The target was a UpxY family transcription antiterminator from an unclassified *Chitinophaga*; the sequence may be one domain of it.

Target sequence: MSHVCQLEKKWFVLFTKPRYEKKIAQEISLMDYEHYLPLRTTLRKWSDRTKRIQEPLFPNYLFVKISMQEKYKVLSADGVVKFVSFAGRPVPISEMEIVKIKRIESADHDIAVERFSSIGEKVKVTEGIFAGLEGELIRAPQGSRLLIKLHMINYAISVEMHTSHVQKIV

Starting minibinder, which served as the current lead: EEEEEIYEEALEFAENMTAQLRFAAKELGLEISEEKFREEAIEDAREYFPGNEEAFEIFLELLEQ

Co-folded model of the target and the binder:
Amino acid sequence: MSHVCQLEKKWFVLFTKPRYEKKIAQEISLMDYEHYLPLRTTLRKWSDRTKRIQEPLFPNYLFVKISMQEKYKVLSADGVVKFVSFAGRPVPISEMEIVKIKRIESADHDIAVERFSSIGEKVKVTEGIFAGLEGELIRAPQGSRLLIKLHMINYAISVEMHTSHVQKIV
Amino acid sequence: EEEEEIYEEALEFAENMTAQLRFAAKELGLEISEEKFREEAIEDAREYFPGNEEAFEIFLELLEQ
């Protein structure tokens, strides 16, 4: 086994207790580890005023870039339940998946976050801010929606999509 | 109200755990038996619901379906 492989930093997914995402992100930042918590700004009514609140875009999930030597230090943060893993083996996530999620986060108010259960026609986006991404197109009389599934965190996003801006893939 | 929240919490956890374990097994190239899946999910639930026996019991019932 190569020592370089065990020292290599890779992205992993953390599953957290509800509402601990920001606290954990802060703790991981204090450990000086790279992390990514996708956020959304929400306008909330508070008595007679509106307040801007940043909240996790995908509740219960956080991304960290670490080597396997740092696994247990991350697990020690209060509110971390586990890495997305099986048989004690965390699943690494590619940089491309992280870039994809960052593009989704930057779309701001153009997206809806859902738990996916829908099945649509597989397509690739050809125009717009999501060009190059793949998803499932759900056709409807008033307009089509693109569903982009994020399998590692059990969420999907949906966005209105003109059928002229996608092409079918098999 | 409190019972509804407890049930929803247990359901969300069960859905997350099922998706996570299937994703991880697939990405790691591992076959998953139903018994191994159940063992992992129960162990994770004990970490997630410490001191909330109602939520844990609901999770166990959902897992059996």

Every structure and every effect described here was computed, the effects from scores of the modelled interface, and nothing was measured in the laboratory.

## Mutant 1: A24S/A25G

Both substitutions fell on neighboring small residues in the binder's first helix. In the current lead, A24 rested against S85 and F86 of the target, and A25 also touched F86. The first substitution added a hydroxyl; the second removed a methyl group.

The binder bearing A24S/A25G was predicted to underperform the current lead, which therefore stayed as it was. The model placed neither new side chain reliably, so no new contacts can be described. A plausible reason is that the pair made a nonpolar contact with F86 more polar and smaller, though the two effects cannot be separated.

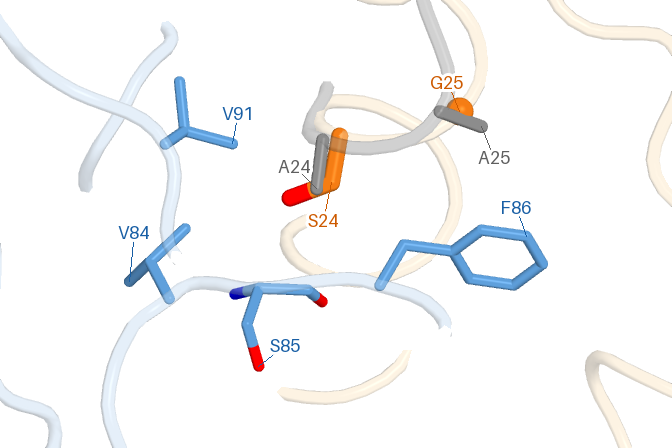
Close-up of A24S/A25G laid onto the earlier design's pose, with the old side chains gray, the new ones orange, and target residues V84, S85, F86 and V91 blue. Throughout, dashed lines are the polar contacts of just the one model drawn; the text goes by what most predictions agree on, which may be fewer bonds.

## Mutant 2: A19Y/E27Y

These substitutions put two tyrosines on the first helix. A19 had touched the target's N154, and E27 had lain against V91. A large aromatic ring replaced a methyl group at one position and a charged chain at the other.

Were the binder to take on A19Y/E27Y, the predicted result would be a loss of binding. The lead was kept. Neither tyrosine was positioned with confidence, so their contacts remain unknown. Bulk is a likely problem, at least at position 19, where the original residue was so small, but the pair was tested only together.

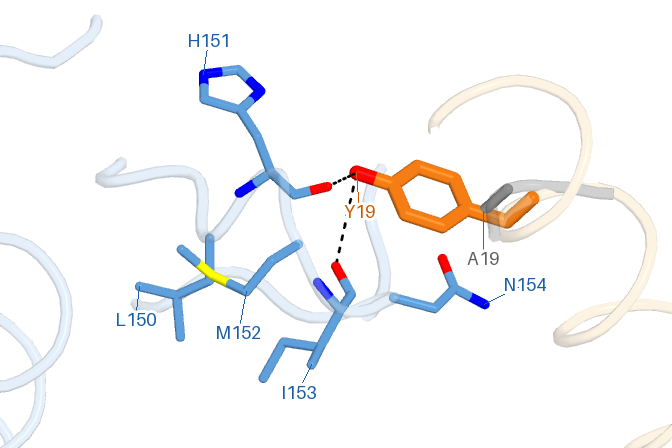
Close-up of A19Y, with target residues L150, H151, M152, I153 and N154.

## Mutant 3: N16M/E31I

N16, in the first helix, touched the target's F15 and hydrogen-bonded to Y61. E31, in the loop between the helices, came only marginally near F86. Both substitutions replaced polar residues with hydrophobic ones.

Logged N16M/E31I. Predicted affinity for the target: maintained. With no gain to justify a change, neither substitution was carried forward. M16 lay against F15, N60 and Y61, while I31 made no lasting contact with the target. The wider nonpolar contact of M16 may have offset the lost hydrogen bond.

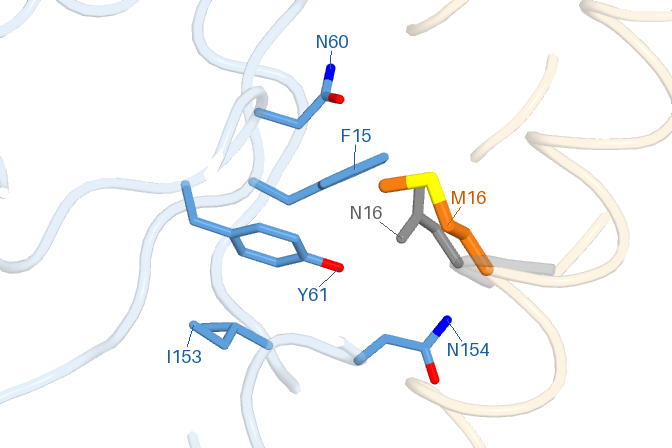
Close-up of N16M, with target residues F15, N60, Y61, I153 and N154.

## Mutant 4: E15Y/F23K

F23 was among the best-connected residues of the first helix, touching V84, V91, I93, H151 and M152 of the target. E15, earlier in the same helix, only grazed N154. The substitutions placed a ring at position 15 and a positive charge at position 23.

With E15Y/F23K in place, binding was predicted to fall, and the current lead was retained. Neither replacement had a trustworthy position in the model. The lysine offers the simpler explanation: a charged, flexible chain is a poor substitute for an aromatic ring among largely nonpolar neighbors. E15Y may also have contributed.

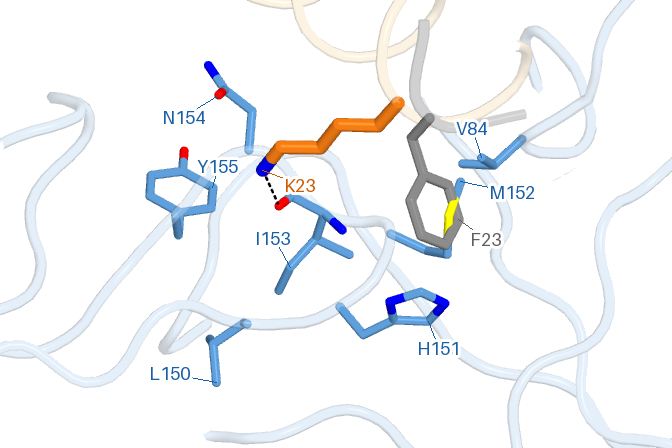
Close-up of F23K, with target residues V84, L150, H151, M152, I153, N154 and Y155.

## Mutant 5: L28N/P50E

L28, toward the end of the first helix, packed against the target's R89 and V91. P50, in the loop after the second helix, had no lasting contact with the target. The substitutions exchanged a hydrophobic side chain for a polar amide and a proline for an acid.

In simulations of the complex with the target, the L28N/P50E variant was predicted to bind less favorably than the current lead, which was left unchanged. The new side chains could not be placed with confidence. Loss of the greasy leucine surface beside V91 is a reasonable suspect, but this mutant alone could not clear or convict P50E.

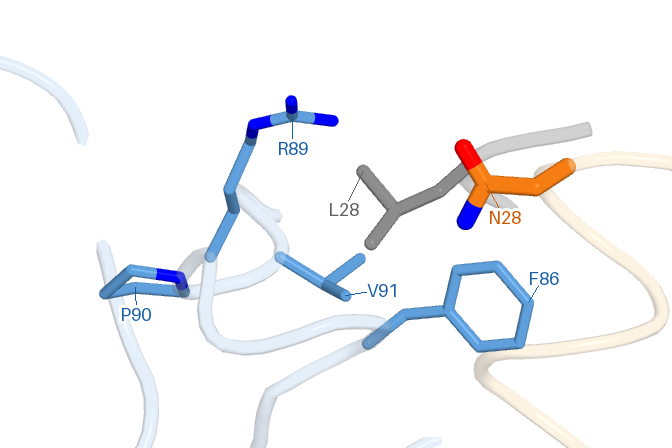
Close-up of L28N, with target residues F86, R89, P90 and V91.

## Mutant 6: A25L/D44N

A25 in the first helix touched the target's F86. D44 in the second helix lay against K82 and formed a salt bridge with it. One substitution enlarged a small nonpolar residue; the other kept the approximate size of the aspartate but removed its charge.

The binder bearing A25L/D44N was predicted to underperform the current lead, and neither substitution was kept. No dependable position emerged for either residue. Asparagine cannot form a salt bridge with K82, which may explain part of the loss; the larger leucine may explain some of it too.

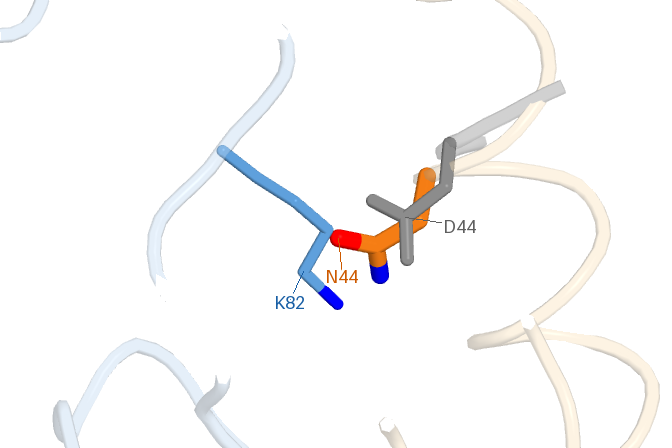
Close-up of D44N laid onto the earlier design's pose, with target residue K82.

## Mutant 7: E31H

This single substitution returned to the loop between the helices. E31 came near F86 of the target without settling against it, and histidine replaced its acidic chain with an aromatic, usually less charged one.

Were the binder to take on E31H, the predicted result would be essentially no change in binding. The lead kept its glutamate. H31 made no lasting contact with the target. Elsewhere, the salt bridge to the target's R115 passed from E12 to E15. The result fits a position that contributes little directly, with one salt bridge exchanged for another.

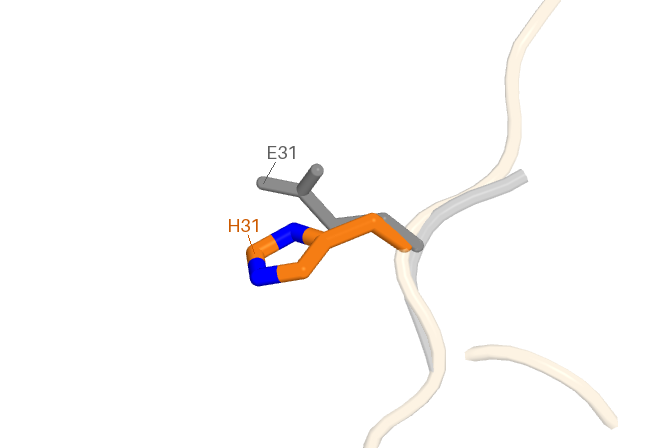
Close-up of E31H, where no target residue is close enough to be drawn.

## Mutant 8: E40L/Y48L

Both substitutions put leucine on the second helix. E40 touched F86, and its side chain hydrogen-bonded to the backbone of A87 in the target. Y48 packed against F15, K17, P18 and V81.

Logged E40L/Y48L. Predicted affinity for the target: worsened. The lead remained in place. Neither leucine was modelled confidently enough for its contacts to be read. Leucine cannot replace the hydrogen bond from E40, and it lacks the aromatic ring of Y48; either loss could have mattered.

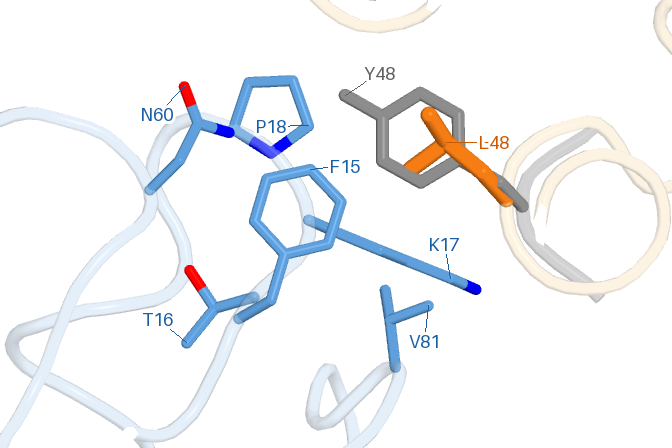
Close-up of Y48L laid onto the earlier design's pose, with target residues F15, T16, K17, P18, N60 and V81.

## Mutant 9: K36R/E47K

K36, in the second helix, lay against the target's F86. E47, farther along that helix, made only slight contact with K17. The first substitution preserved positive charge, while the second reversed a negative one.

With K36R/E47K in place, binding was predicted to rise. Both substitutions were carried forward, making this the current lead. R36 touched A87 as well as F86, and K47 packed against V81. The larger arginine may have helped by covering more of the target, and moving a negative charge out of position 47 did no evident harm. The gain belongs to the pair.

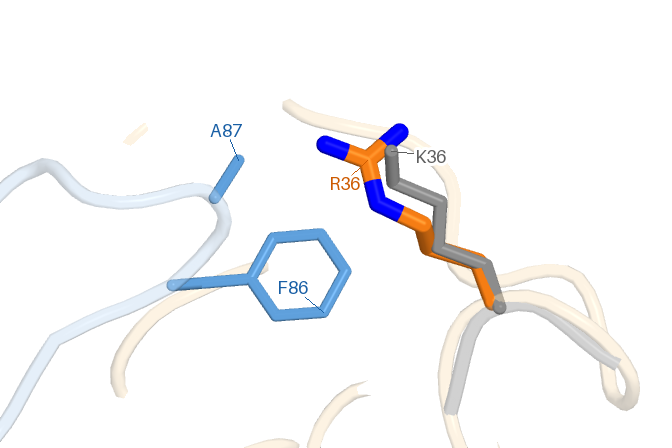
Close-up of K36R, with target residues F86 and A87.

## Mutant 10: N16D/L28H

In the new lead, N16 touched F15 and hydrogen-bonded to Y61, R115 and N154 of the target. L28 still packed against R89 and V91. The substitutions gave position 16 a negative charge and position 28 a polar aromatic ring.

In simulations of the complex with the target, the N16D/L28H variant was predicted to bind less favorably than the current lead, so the lead did not change. Neither new residue was confidently placed. As with L28N, a hydrophobic chain beside V91 had given way to a polar one, a likely source of trouble, although N16D was also present.

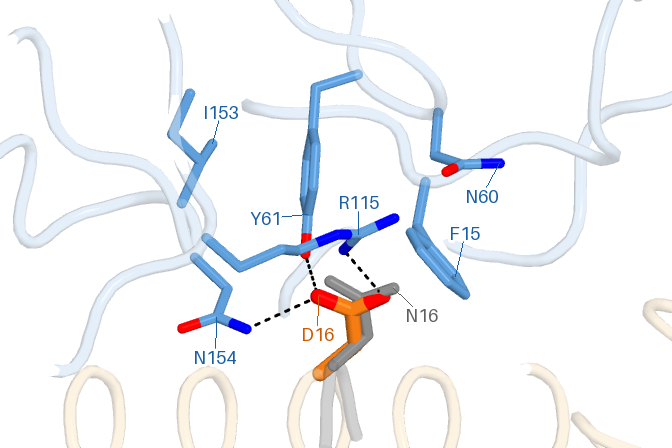
Close-up of N16D, with target residues F15, N60, Y61, R115, I153 and N154.

## Mutant 11: E15Y/R36Y

E15Y was tried again, this time with a substitution at the recently changed position 36. E15 only brushed the target's N154, whereas R36 lay against F86 and A87. Tyrosine removed a negative charge from the first site and a positive charge from the second.

The binder bearing E15Y/R36Y was predicted to underperform the current lead, and R36 was kept. The model could not settle either tyrosine. Losing the long, charged arginine may have weakened the second helix's contact, but E15Y had now appeared in two losing pairs and could not be excluded.

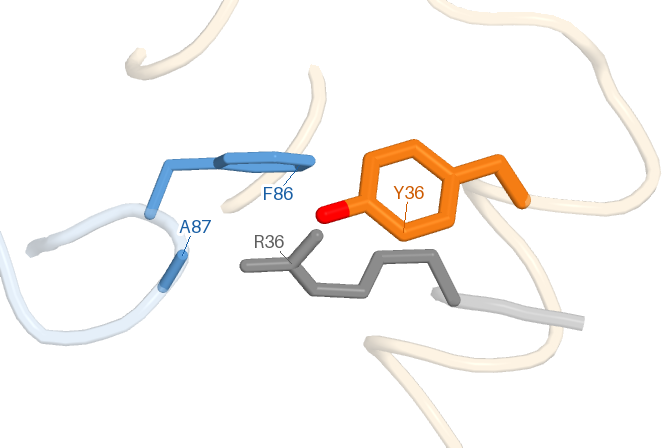
Close-up of R36Y, with target residues F86 and A87.

## Mutant 12: F23A/E40Y

F23 continued to touch V84, V91, I93, H151 and M152 of the target. E40 still lay against F86, its side chain hydrogen-bonded to the backbone of A87. One substitution removed a ring from the first helix, and the other added one to the second.

Were the binder to take on F23A/E40Y, the predicted result would be a loss of binding. The lead stood. Neither position had a reliable model. Alanine is too small to replace the broad contact of phenylalanine, which offers one likely reason; the share owed to E40Y could not be told from this pair.

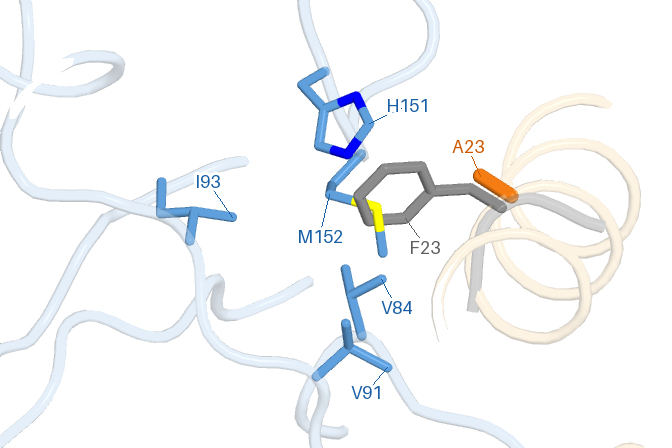
Close-up of F23A, with target residues V84, V91, I93, H151 and M152.

## Mutant 13: M17Q/F23Y

M17, in the first helix, packed against the target's F15 and K82. F23 had the same neighbors as before. Glutamine made position 17 polar, while tyrosine kept the ring at position 23 and added a hydroxyl.

Logged M17Q/F23Y. Predicted affinity for the target: improved, by a large margin. Both substitutions entered the current lead. Q17 kept F15 but not K82; Y23 kept V84, V91, H151 and M152 but not I93. N16 no longer packed against F15, nor A19 against N154. The contacts therefore do not explain the gain. Tyrosine's mix of aromatic and polar character may suit this mixed patch, but M17Q shares any credit.

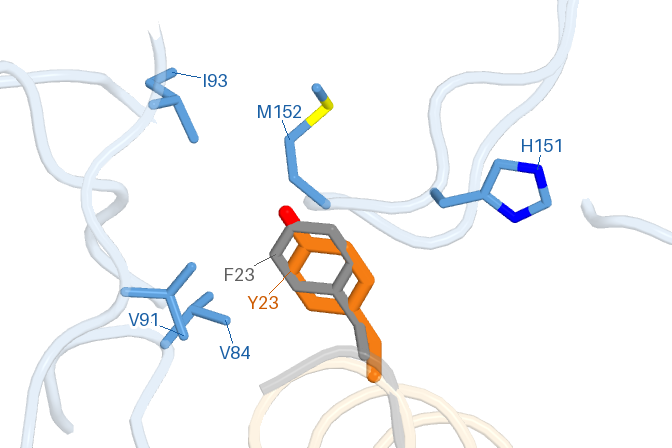
Close-up of F23Y, with target residues V84, V91, I93, H151 and M152.

## Mutant 14: N16D/E40Y

In this lead, N16 hydrogen-bonded to Y61 and N154 of the target. E40 retained its contact with F86 and its side-chain hydrogen bond to the backbone of A87. Both substitutions had appeared before, each with a different partner.

With N16D/E40Y in place, binding was predicted to fall sharply, and the lead was unchanged. Neither new side chain had a dependable position. The pair altered two hydrogen-bonding residues at once, so the cause could lie at either site or both.

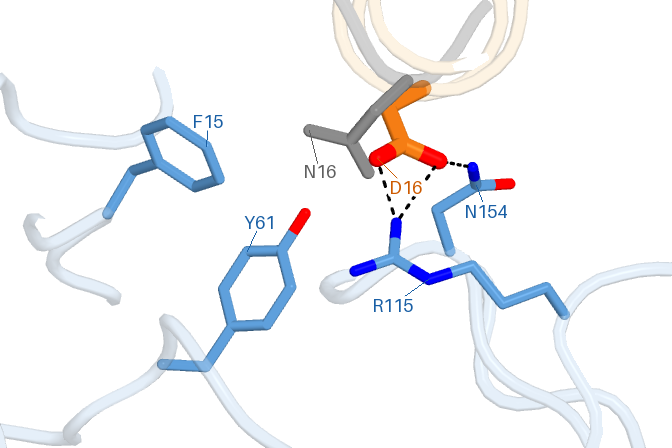
Close-up of N16D, with target residues F15, Y61, R115 and N154.

## Mutant 15: E40Y

Here E40Y was tested alone, in the same lead. The glutamate, on the second helix, touched the target's F86 and used its side chain to hydrogen-bond to the backbone of A87.

In simulations of the complex with the target, the E40Y variant was predicted to bind far less favorably than the current lead, which kept E40. The tyrosine had no reliable placement. This single substitution was enough to cause a large predicted loss, so N16D need not have caused the previous one. Tyrosine and leucine both lack glutamate's acidic group, a likely reason that neither served here.

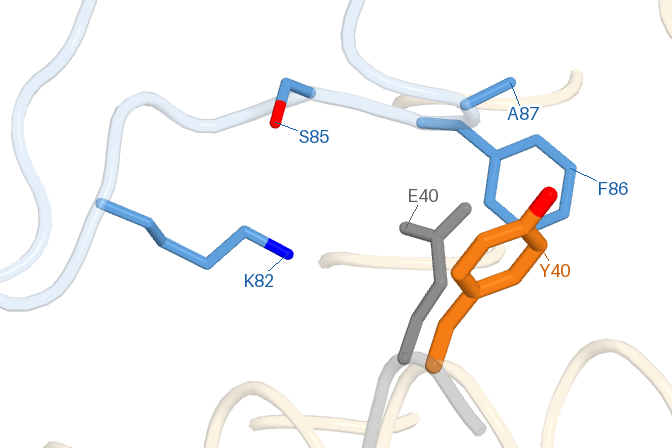
Close-up of E40Y laid onto the earlier design's pose, with target residues K82, S85, F86 and A87.

## Mutant 16: L21F

L21, in the first helix, packed against the target's F86. Phenylalanine kept the site hydrophobic but replaced a branched chain with a larger, flat ring.

The binder bearing L21F was predicted to underperform the current lead by a wide margin, so L21 stayed. F21 could not be placed with confidence. Because both residues are hydrophobic, lost greasiness is an unlikely explanation; the ring's different size and shape is the likelier one.

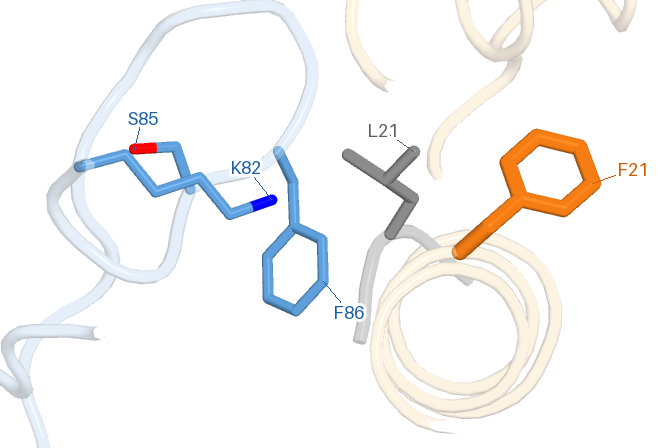
Close-up of L21F, with target residues K82, S85 and F86.

## Mutant 17: P50E

P50E returned without L28N. In this lead, P50, in the loop after the second helix, rested against the target's K17. The substitution put a negative charge beside that positive one.

Were the binder to take on P50E, the predicted result would be an improvement in binding. It was carried forward into the current lead. E50 formed a salt bridge with K17, and A19 regained its contact with N154. Opposite charges offer a simple likely reason. The earlier loss with L28N now looks less attributable to P50E, though the two backgrounds differed.

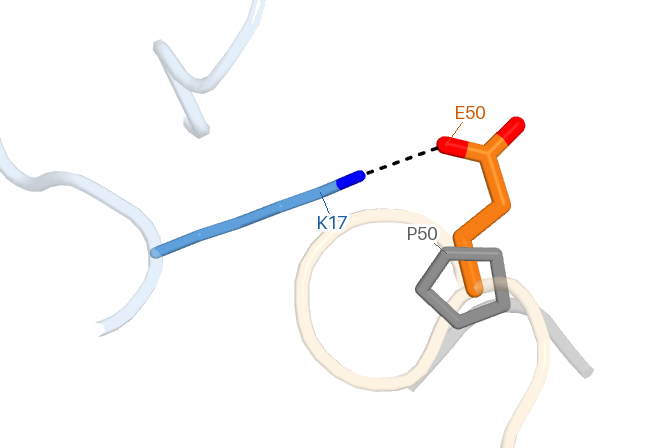
Close-up of P50E, with target residue K17.

## Mutant 18: Q20H/L30E

Q20, in the first helix, packed against the target's F15 and V84 and hydrogen-bonded to Y61. L30, in the loop between the helices, lay against F86. The substitutions introduced an aromatic, polar ring and a negative charge.

Logged Q20H/L30E. Predicted affinity for the target: worsened. The lead kept Q20 and L30. H20 touched F15, Y61, K82 and V84, with hydrogen bonds to Y61 and K82; E30 touched F86 and formed a salt bridge with R89. E12 packed against R115, N16 against F15, and Q17 hydrogen-bonded to K82. In exchange, N16 lost its hydrogen bond to Y61, Q17 its contact with F15, and R36 its contact with F86. The added contacts do not explain the loss; placing a charge against F86 may have been costly.

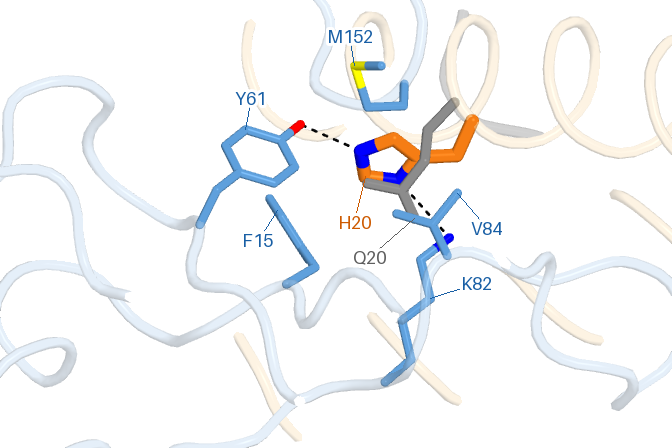
Close-up of Q20H, with target residues F15, Y61, K82, V84 and M152.

## The final design

The best design overall was the lead left by P50E. It carried M17Q, F23Y, K36R, E47K and P50E, and was predicted to bind far better than the starting minibinder.

Final binder: EEEEEIYEEALEFAENQTAQLRYAAKELGLEISEERFREEAIEDARKYFEGNEEAFEIFLELLEQ

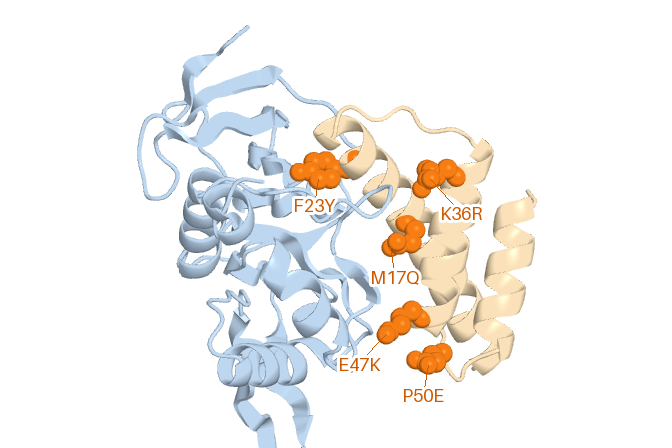
The whole final complex, with the target pale blue, the binder pale orange, and the side chains that differ from the start shown as orange spheres.

## What this target wants from a binder

The predictions favor a first helix with a closely fitted nonpolar face. L21 is the clearest case, since phenylalanine alone brought a large predicted loss against F86. Small residues at 19, 24 and 25 and a hydrophobic one at 28 also seem wise, though every change there was tested in a pair. Position 23 appears to need an aromatic ring: lysine and alanine appeared in losing pairs, tyrosine in a strongly winning one. Position 16 tolerated methionine, while the case against aspartate remains uncertain.

On the second helix, E40 should stay glutamate, as the tyrosine result showed directly. Keeping D44 opposite K82 and the ring of Y48 is sensible but less firmly supported. Arginine at 36 and lysine at 47 were favored together, and an acid at 50 suits K17. The loop position 31 appears permissive.

Things to avoid are polar replacements on the nonpolar face, extra bulk where the fit is close, and the assumption that more contacts must mean stronger predicted binding.